# Fitting a nanobody to a HicB family protein

This site on a HicB family protein from Selenomonas poses a mixed chemical problem. Aromatic and aliphatic side chains lie close to aspartates and a glycine-rich loop, so a binder must cover greasy surface while accommodating charges and exposed backbone. All structures and binding effects described here are computed predictions, and none has been measured.

Target sequence: MKYNYPAILTPGDGGVYVGFPDLPECFTDGDNMDDAIRMANDALSLCLYEREEHKEEIPKATSADNLPIPQGSFIAIIQADTTPVRKLNEKRSVRKNITIPAYLDTLIKEHHLNLSNFVQNALMKKFRMSSVH

Starting nanobody: QVQLQESGGGLVQAGGSLRLSCAASGTLFRLHATGWYRQAPGKEREFVAAIYTYGNTEYADSVKGRFTISRDNAKNTVYLQMNSLKPEDTAVYYCAVELARRGGMTVDTYWGQGTQVTVSS

Predicted complex (target, then binder):
């Protein structure tokens, strides 16, 4: 599917930060403005693909004229298409950002737990993937 | 590196107010979010509030309408105004800063030392 969302681009001393007010999980950076636009397109396409695949809410894009802009930042309207991402990722693992309590991170390290494997196995069990065909 | 200085905790009677401050210093390029978390003895650390670089805020349901997060970019300081405090708000409050890693949608998280908030009945 095709989408348009406003991004907030914030230049800094090491490049350009990009965030999406409507999609808190969606952020990236670029070395310069041109690179930041390319990175924003890729990040937005991936984030929206993830929401589509998990049947999560896809919020209505905030209109650019209703979006407060922090001092020193810029708005760009970023276009994304989840169809190419879907085709590319059909056999690939996906990255997820999670936050866990610090005491669990300590236990993970002490027990040498592979967190990615643990989460994948738990999700496969939850969705009954391990026994289907 | 990022250093965080929390302040503003203390003892207050139920219905009272406190304002927490989190001053960040160091390299803050790619700042994604600054937030507050809390942990009561014997309980899990829980999310309280966050403010994003793009200006949006989020609140835990338990604090909506009572707590307000704000940021002073000139001072690199985030505030948590806590009003109508309840004994249930008693906890150690931690500031957390999330810096985006280069090229990906992952963060490095930096934690403050925590500040005690105690709400007496």
């Amino acid at each position: 599917m095709k989408y348009n969302y406003p991004a907030i681009l914030t230049p800094g001393d090491g490049g350009v930060y990009v965030g999406f007010p409507d999609l808190p999980e969606c952020f990236t950076d670029g070395d310069n403005m041109d690179d930041a636009i390319r990175m924003a397109n890729d990040a937005l396409s991936l984030c929206l693909y993830e929401r589509e695949e998990h049947k999560e809410e896809i919020p209505k894009a905030t209109s650019a004229d209703n979006l407060p802009i922090p001092q020193g930042s810029f708005i760009a309207i970023i276009q994304a298409d989840t169809t190419p991402v879907r085709k590319l990722n059909e056999k690939r693992s996906v990255r997820k950002n999670i936050t866990i309590p610090a005491y669990l991170d300590t236990l993970i390290k002490e027990h040498h737990l592979n967190l990615s494997n643990f989460v994948q196995n738990a999700l496969m069990k939850k969705f009954r993937m391990s026994s289907v065909h | 590196q990022v250093q965080l200085q929390e302040s503003g905790g203390g003892l207050v009677q139920a219905g009272g107010s406190l304002r927490l401050s989190c001053a960040a210093s160091g390299t803050l390029f790619r700042l994604h979010a600054t937030g507050w978390y809390r942990q009561a003895p014997g309980k899990e650390r829980e999310f309280v509030a966050a403010i994003y670089t793009y200006g949006n805020t989020e609140y835990a349901d338990s604090v909506k309408g009572r707590f307000t997060i704000s940021r002073d970019n000139a001072k690199n300081t985030v505030y948590l105004q806590m009003n109508s405090l309840k004994p249930e708000d008693t906890a150690v409050y931690y500031c957390a800063v999330e810096l985006a890693r280069r090229g990906g949608m992952t963060v490095d998280t930096y934690w403050g030392q925590g500040t005690q908030v105690t709400v007496s009945s």

Numbering runs sequentially along each chain and follows no antibody scheme. Substitutions are always in the binder.

At the start, the binder's CDR1 meets the target's glycine-rich loop, Tyr17, Phe27 and Asp29. CDR2 covers target Ile8, Tyr17, Gly19 and Pro21, while CDR3 lies across target Phe27 and reaches Asp29, Asp31 and a helix. Each trial modifies the working design, meaning the best so far, and is compared with it.

## Trial 1: Leu31→His, Asn56→Asp, Gly103→Asn

Together, these substitutions are expected to hurt greatly, so the starting nanobody remains the working design. In it, binder Leu31 grazes target Tyr17, Asn56 hydrogen-bonds to the backbone of target Pro21, and the Gly103 backbone bonds to target Asp29. The variant cannot be placed reliably on the target. Asparagine may disturb a backbone shape that glycine allows, but any of the changes could be responsible.

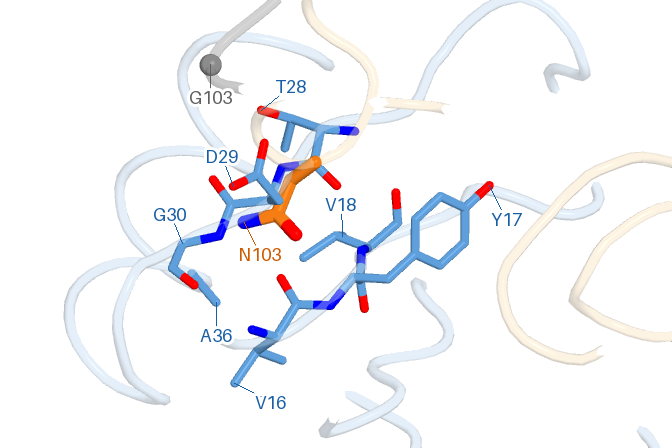
Gly103→Asn is laid onto the earlier pose near target Thr28, Asp29 and Gly30, with the old residue gray, the new side chain orange and target residues blue. Here and below, any dashes link polar atoms that lie close in one sampled model; the text counts only contacts that most of the models share.

## Trial 2: Tyr54→Ile, Arg102→Lys, Gly104→Leu

This variant is far superior by the score, and all three substitutions enter the working design. Binder Ile54 rests against target Ile8, Gly19 and Pro21, as tyrosine does. Lys102 keeps the salt bridge to target Asp31, and Leu104, like glycine, only brushes target Phe27. Binder Asn56 loses its hydrogen bond to target Pro21.

These contacts do not explain so large a gain. A compact, branched side chain may suit the nonpolar patch better than tyrosine, but no substitution can be credited individually.

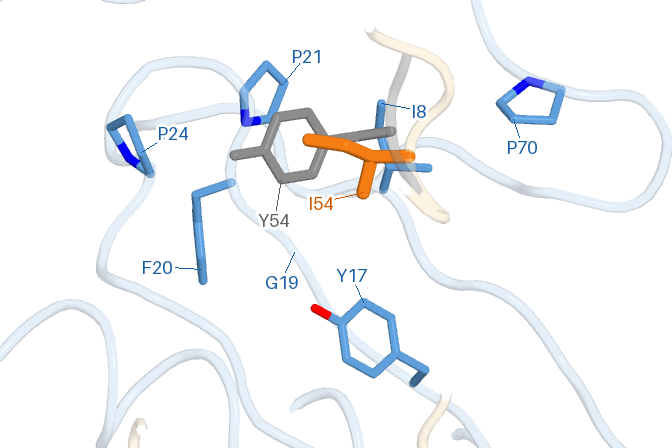
Tyr54→Ile is shown beside target Ile8, Gly19 and Pro21.

## Trial 3: Arg30→Ser

This single substitution is expected to hurt badly and is dropped. Binder Arg30 both packs against target Asp29 and forms a salt bridge with it, whereas the serine variant has no dependable pose. Serine is probably too short to fill the space. Because charge and bulk disappear together, this trial cannot say which matters.

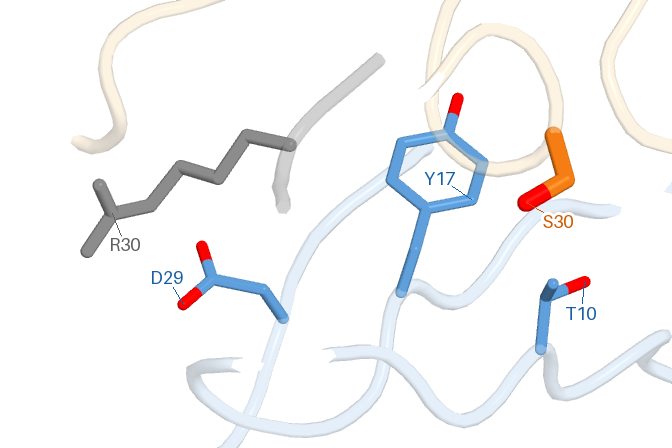
Arg30→Ser is overlaid on the earlier pose with target Thr10, Tyr17 and Asp29.

## Trial 4: Phe29→Tyr, Ile54→Leu, Leu104→Phe

By the score, this combination is far inferior. In the working design, which stays, Phe29 lies on target Gly14 and Gly15, Ile54 covers the target's Ile8 patch, and Leu104 skims target Phe27. The variant's placement is too uncertain to assign contacts. Even conservative changes, such as adding a hydroxyl or moving a branch point, may be costly in combination.

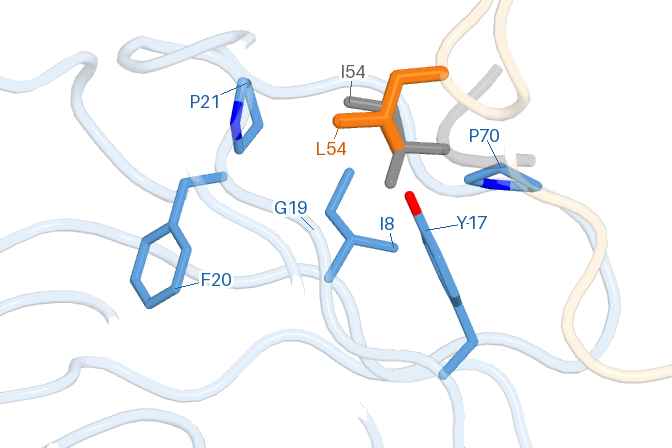
Ile54→Leu appears with target Ile8, Gly19 and Pro21.

## Trial 5: Phe29→Ser, Thr53→Asn, Ile54→Tyr

The set is expected to hurt and is not kept. Binder Ser29 exchanges phenylalanine's packing on target Gly14 and Gly15 for contact with Asp13 and a hydrogen bond to its backbone. Asn53 keeps target Tyr17 but loses Thr10, while Tyr54 adds target Phe20 to its patch.

Elsewhere, binder Ala100 gains target Tyr17, the Gly103 backbone bonds to target Thr28, and Leu104 reaches target Met39. Added contacts evidently do not guarantee a better prediction.

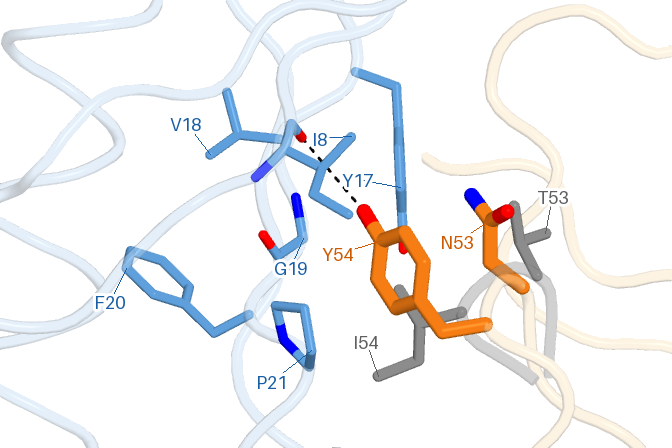
Ile54→Tyr and Thr53→Asn are shown near target Ile8, Tyr17 and Phe20, with the old binder laid onto the new pose.

## Trial 6: Phe29→Ser, Ile54→Tyr

This pair is far inferior by the score and is discarded. The pose shifts: binder Ser29 leaves the target's glycines and scarcely reaches Asp13, and binder Thr53 loses target Thr10. Again, Tyr54 adds target Phe20 and Ala100 adds target Tyr17.

Only position 53 distinguishes this variant from the previous one, so asparagine there appears to soften the damage in this background.

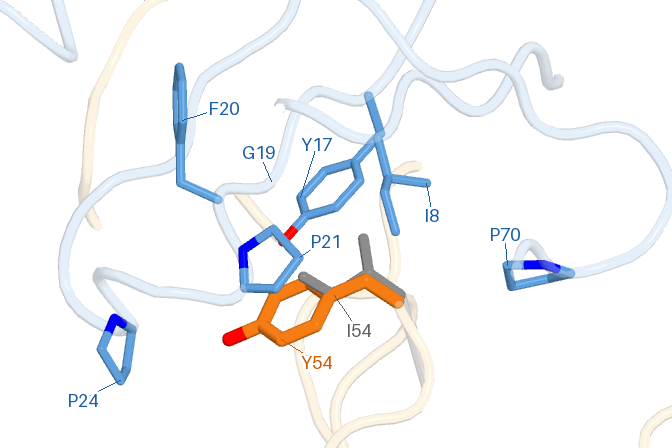
Ile54→Tyr sits by target Ile8, Phe20 and Pro21, with the old binder superimposed on the new pose.

## Trial 7: His32→Trp, Leu104→Phe

These enlargements are expected to hurt severely, and neither is retained. Binder His32 hydrogen-bonds to target Tyr17 and leans on target Phe27, which binder Leu104 touches only lightly. No credible pose emerges for the variant. Tryptophan may be unable to reproduce histidine's fit between the two rings, although Phe104 could also contribute.

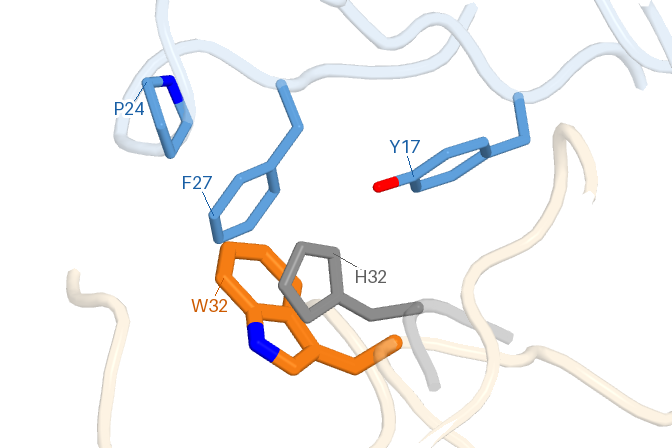
His32→Trp is placed on the earlier pose among target Tyr17, Pro24 and Phe27.

## Trial 8: Ala100→Pro

Proline is inferior by the score, so alanine stays. Binder Ala100 contacts target Phe27, and proline keeps that contact while adding target Tyr17. The contacts therefore do not explain the loss. Proline restricts the backbone and removes an amide hydrogen, either of which might disfavor the shape CDR3 needs.

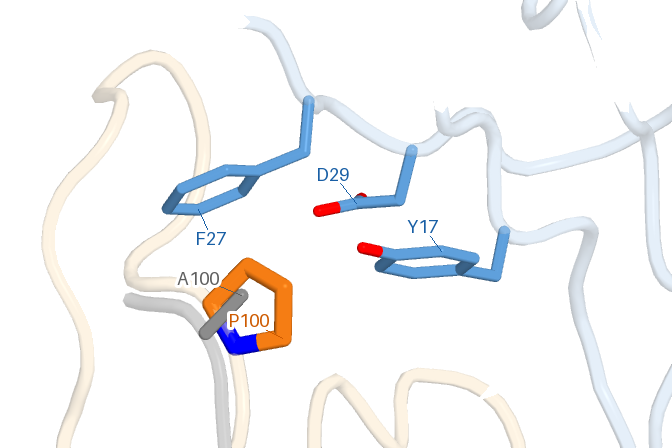
Ala100→Pro is drawn with target Tyr17, Phe27 and Asp29.

## Trial 9: Thr53→Tyr, Gly55→Ala, Val107→Leu

The combination is expected to hurt greatly and is set aside. Binder Tyr53 keeps target Tyr17 but trades Thr10 for Ile8 and Gly19, while binder Ile54 loses target Gly19. This suggests that the large ring intrudes on its neighbor's patch.

Binder Ala55 also loses glycine's faint contact with target Pro70, and Leu107 stays on target Phe27. New packing by binder Arg30 and Ala100 on target Tyr17 does not rescue the variant.

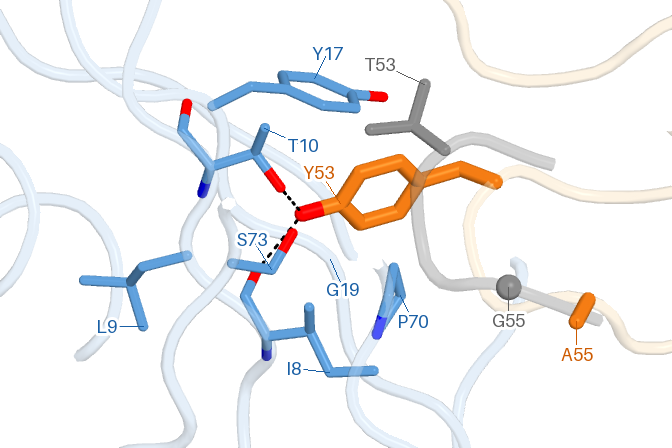
Thr53→Tyr and Gly55→Ala appear near target Ile8, Thr10, Tyr17, Gly19 and Pro70.

## Trial 10: Arg30→Tyr, Thr106→His

The result is far inferior by the score, leaving the working design unchanged. The substitutions replace binder Arg30, which packs and pairs with target Asp29, and Thr106, at the edge of target Phe27. The prediction settles on no reliable arrangement. A rigid ring may fit poorly at position 30, but its effect cannot be separated from that of His106.

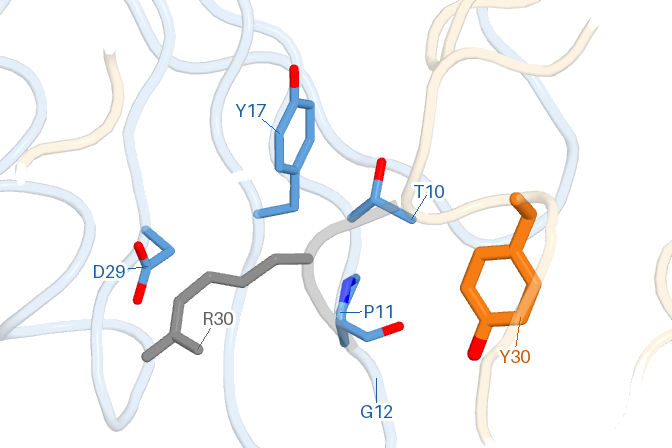
Arg30→Tyr is laid onto the earlier pose beside target Thr10, Gly12, Tyr17 and Asp29.

## Trial 11: Ile54→Arg, Gly55→Val, Val107→Ile

These substitutions are expected to hurt badly, and none carries forward. Beforehand, binder Ile54 covers target Ile8, Gly19 and Pro21, Gly55 grazes target Pro70, and Val107 sits on target Phe27. Afterward, the pose is uncertain. Plausible causes include placing a charge on a nonpolar patch and forcing a branched residue into a glycine position.

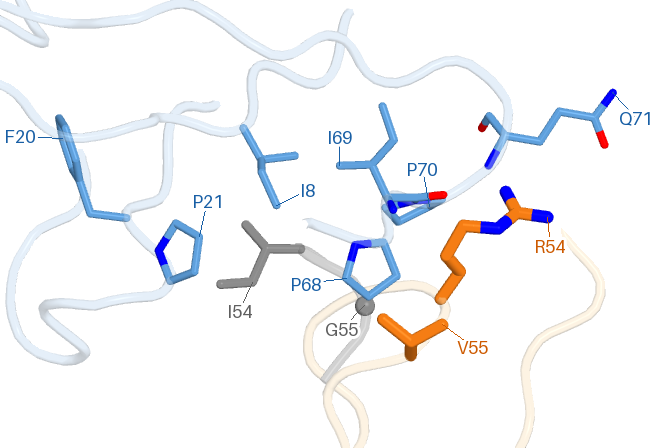
Ile54→Arg and Gly55→Val are overlaid on the earlier pose near target Ile8, Pro21 and Pro70.

## Trial 12: His32→Leu, Ile54→Phe

By the score, the pair is far inferior, and it is dropped. There is no trustworthy pose from which to read new contacts. Leucine's side chain cannot make the hydrogen bond from binder His32 to target Tyr17, and phenylalanine may be too bulky for the target's Ile8 patch. Either could account for the loss.

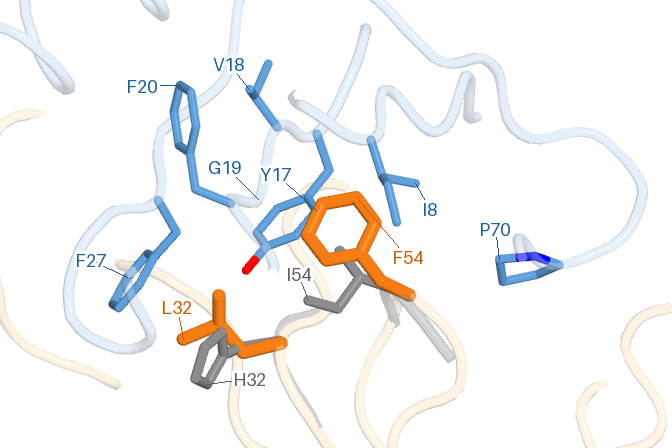
Ile54→Phe and His32→Leu are set on the earlier pose with target Ile8, Tyr17, Gly19 and Phe27.

## Trial 13: Phe29→Lys

Lysine is expected to help and joins the working design. Phenylalanine's packing on target Gly14 and Gly15 gives way to a marginal contact with target Asp13. Binder Thr27 now packs against that aspartate, while binder Arg30 loses its salt bridge to target Asp29.

A positive charge may suit this acidic neighborhood, although Lys29 makes no modelled salt bridge. The gain also suggests that the Arg30 bridge is dispensable.

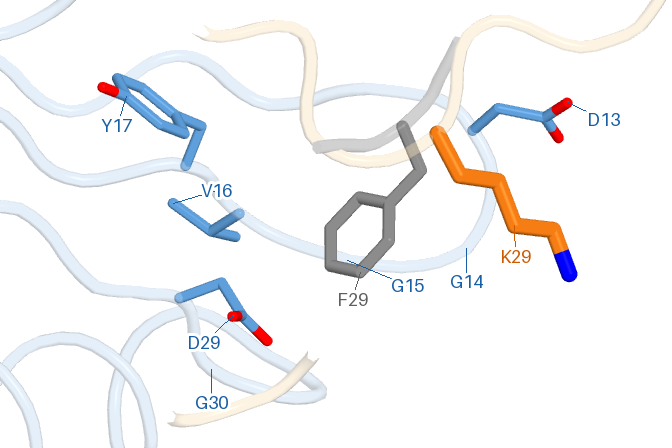
Phe29→Lys is shown beside target Asp13, Gly14 and Gly15.

## Trial 14: Lys29→Tyr, Gly103→Arg, Met105→Tyr

This variant is far inferior by the score and is not adopted. Binder Tyr29 covers target Asp13 through Gly15 and hydrogen-bonds to the Gly14 backbone. Binder Arg103 keeps the backbone bond to target Asp29, adding a salt bridge to target Asp35 and packing on Met39.

Against these gains, binder Thr27 loses target Asp13. Binder Tyr105 keeps target Ala43 and Leu46 and gains Thr28, but gives up Phe27 and Cys47. Flexible methionine may fit between strand and helix better than a rigid ring, though this trial does not isolate it.

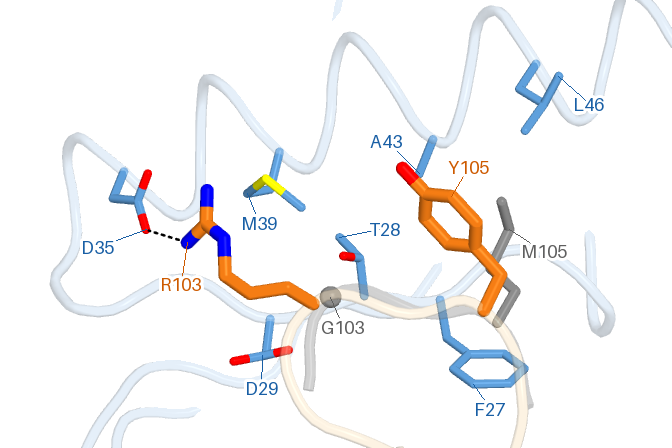
Met105→Tyr and Gly103→Arg appear with target Phe27, Asp29, Asp35, Met39, Ala43 and Leu46.

## Trial 15: His32→Val

On its own, this substitution is expected to hurt greatly, so histidine remains. Binder His32 lies against target Tyr17 and Phe27 and hydrogen-bonds to the tyrosine, whereas the valine variant cannot be positioned with confidence. Together with the tryptophan and leucine variants, this suggests that the position needs a small, polar ring.

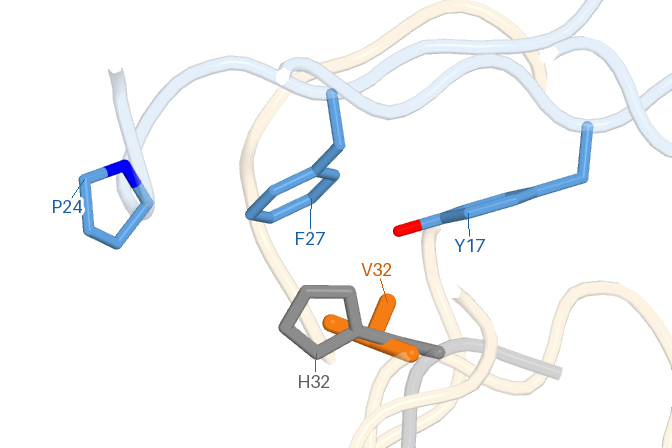
His32→Val is superimposed on the earlier pose near target Tyr17, Pro24 and Phe27.

## Trial 16: Arg101→His

The variant is about level by the score, and the working design keeps arginine. Both side chains make only glancing contact with target Asp29, which probably explains the indifference.

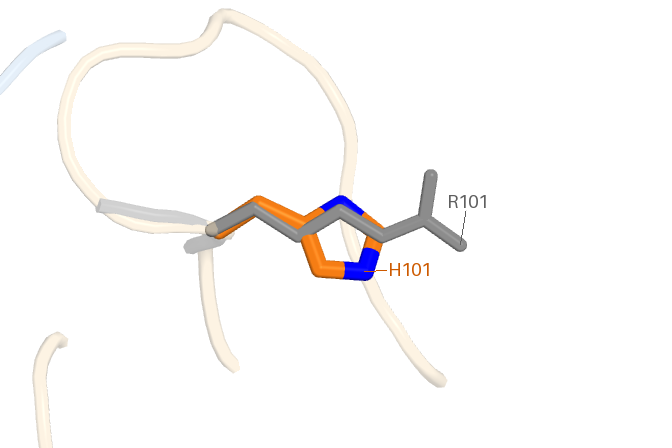
Arg101→His is shown with no target residue close enough to draw.

## Trial 17: Arg30→Leu, Thr106→Ser

This pair is superior by the score, and both substitutions are kept. Binder Leu30 retains arginine's packing on target Asp29, adds Gly14 and Gly15, and forms a backbone-to-backbone hydrogen bond with target Asp13. Binder Lys29 settles against target Asp13 and Gly14, and Ala100 gains target Tyr17. Ser106, like threonine, hardly meets target Phe27.

Leucine may let CDR1 sit closer to the target's loop, offering bulk that serine lacks without tyrosine's rigid ring. The contacts point toward position 30, but Ser106 may share the credit.

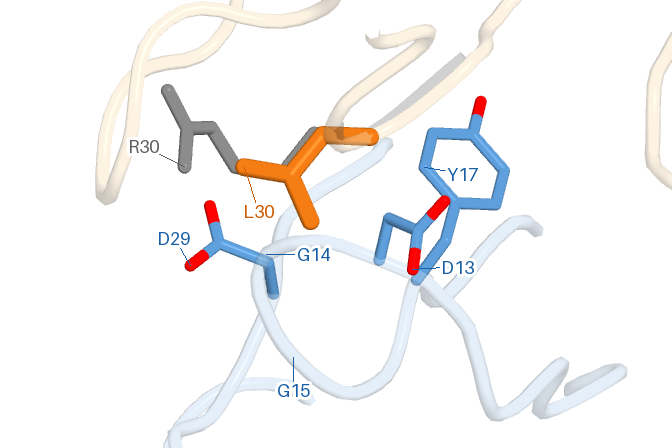
Arg30→Leu is drawn with target Asp13, Gly14, Gly15 and Asp29.

## The resulting design

The best design overall comes from trial 17 and carries Phe29→Lys, Arg30→Leu, Tyr54→Ile, Arg102→Lys, Gly104→Leu and Thr106→Ser. It is far superior to the start by the score, and its interface is predicted with confidence.

Final sequence: QVQLQESGGGLVQAGGSLRLSCAASGTLKLLHATGWYRQAPGKEREFVAAIYTIGNTEYADSVKGRFTISRDNAKNTVYLQMNSLKPEDTAVYYCAVELARKGLMSVDTYWGQGTQVTVSS

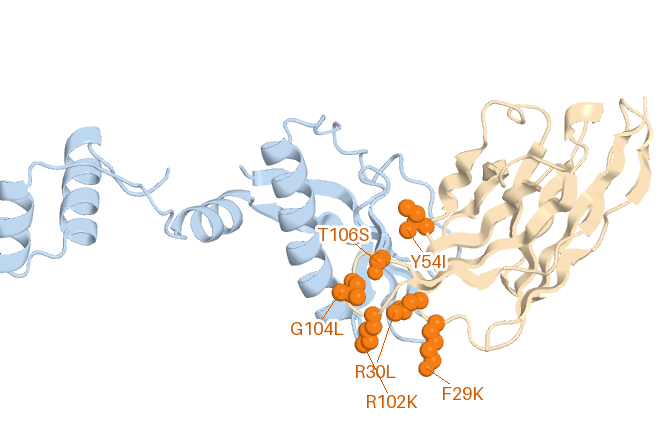
The whole final complex shows the target in pale blue and the binder in pale orange, with side chains that differ from the start as orange spheres.

## What this target wants from a binder

The predictions favor close packing around target Tyr17 and Phe27. Binder His32, a small ring able to hydrogen-bond, has the clearest support, and small residues at Thr53, Ala100 and Val107 complete the cover. On either side, the favored design puts compact, nonpolar Ile54 on target Ile8, Gly19 and Pro21, and flexible Met105 between target Phe27 and the helix. Evidence for those two comes only from combined substitutions.

Along the acidic edge, binder Lys102 forms salt bridges with target Asp29 and Asp31, and the Gly103 backbone bonds to target Asp29. At the glycine-rich loop, the predictions favor lysine at binder position 29 and a substantial, nonaromatic side chain at 30, which need not be charged.

They argue against valine at binder position 32, serine at 30 and proline at 100. Less directly, they disfavor other replacements for His32, rings at 53, 54 or 105, and a charge at 54. On this surface, the fit of each side chain appears to matter more than how many contacts it adds.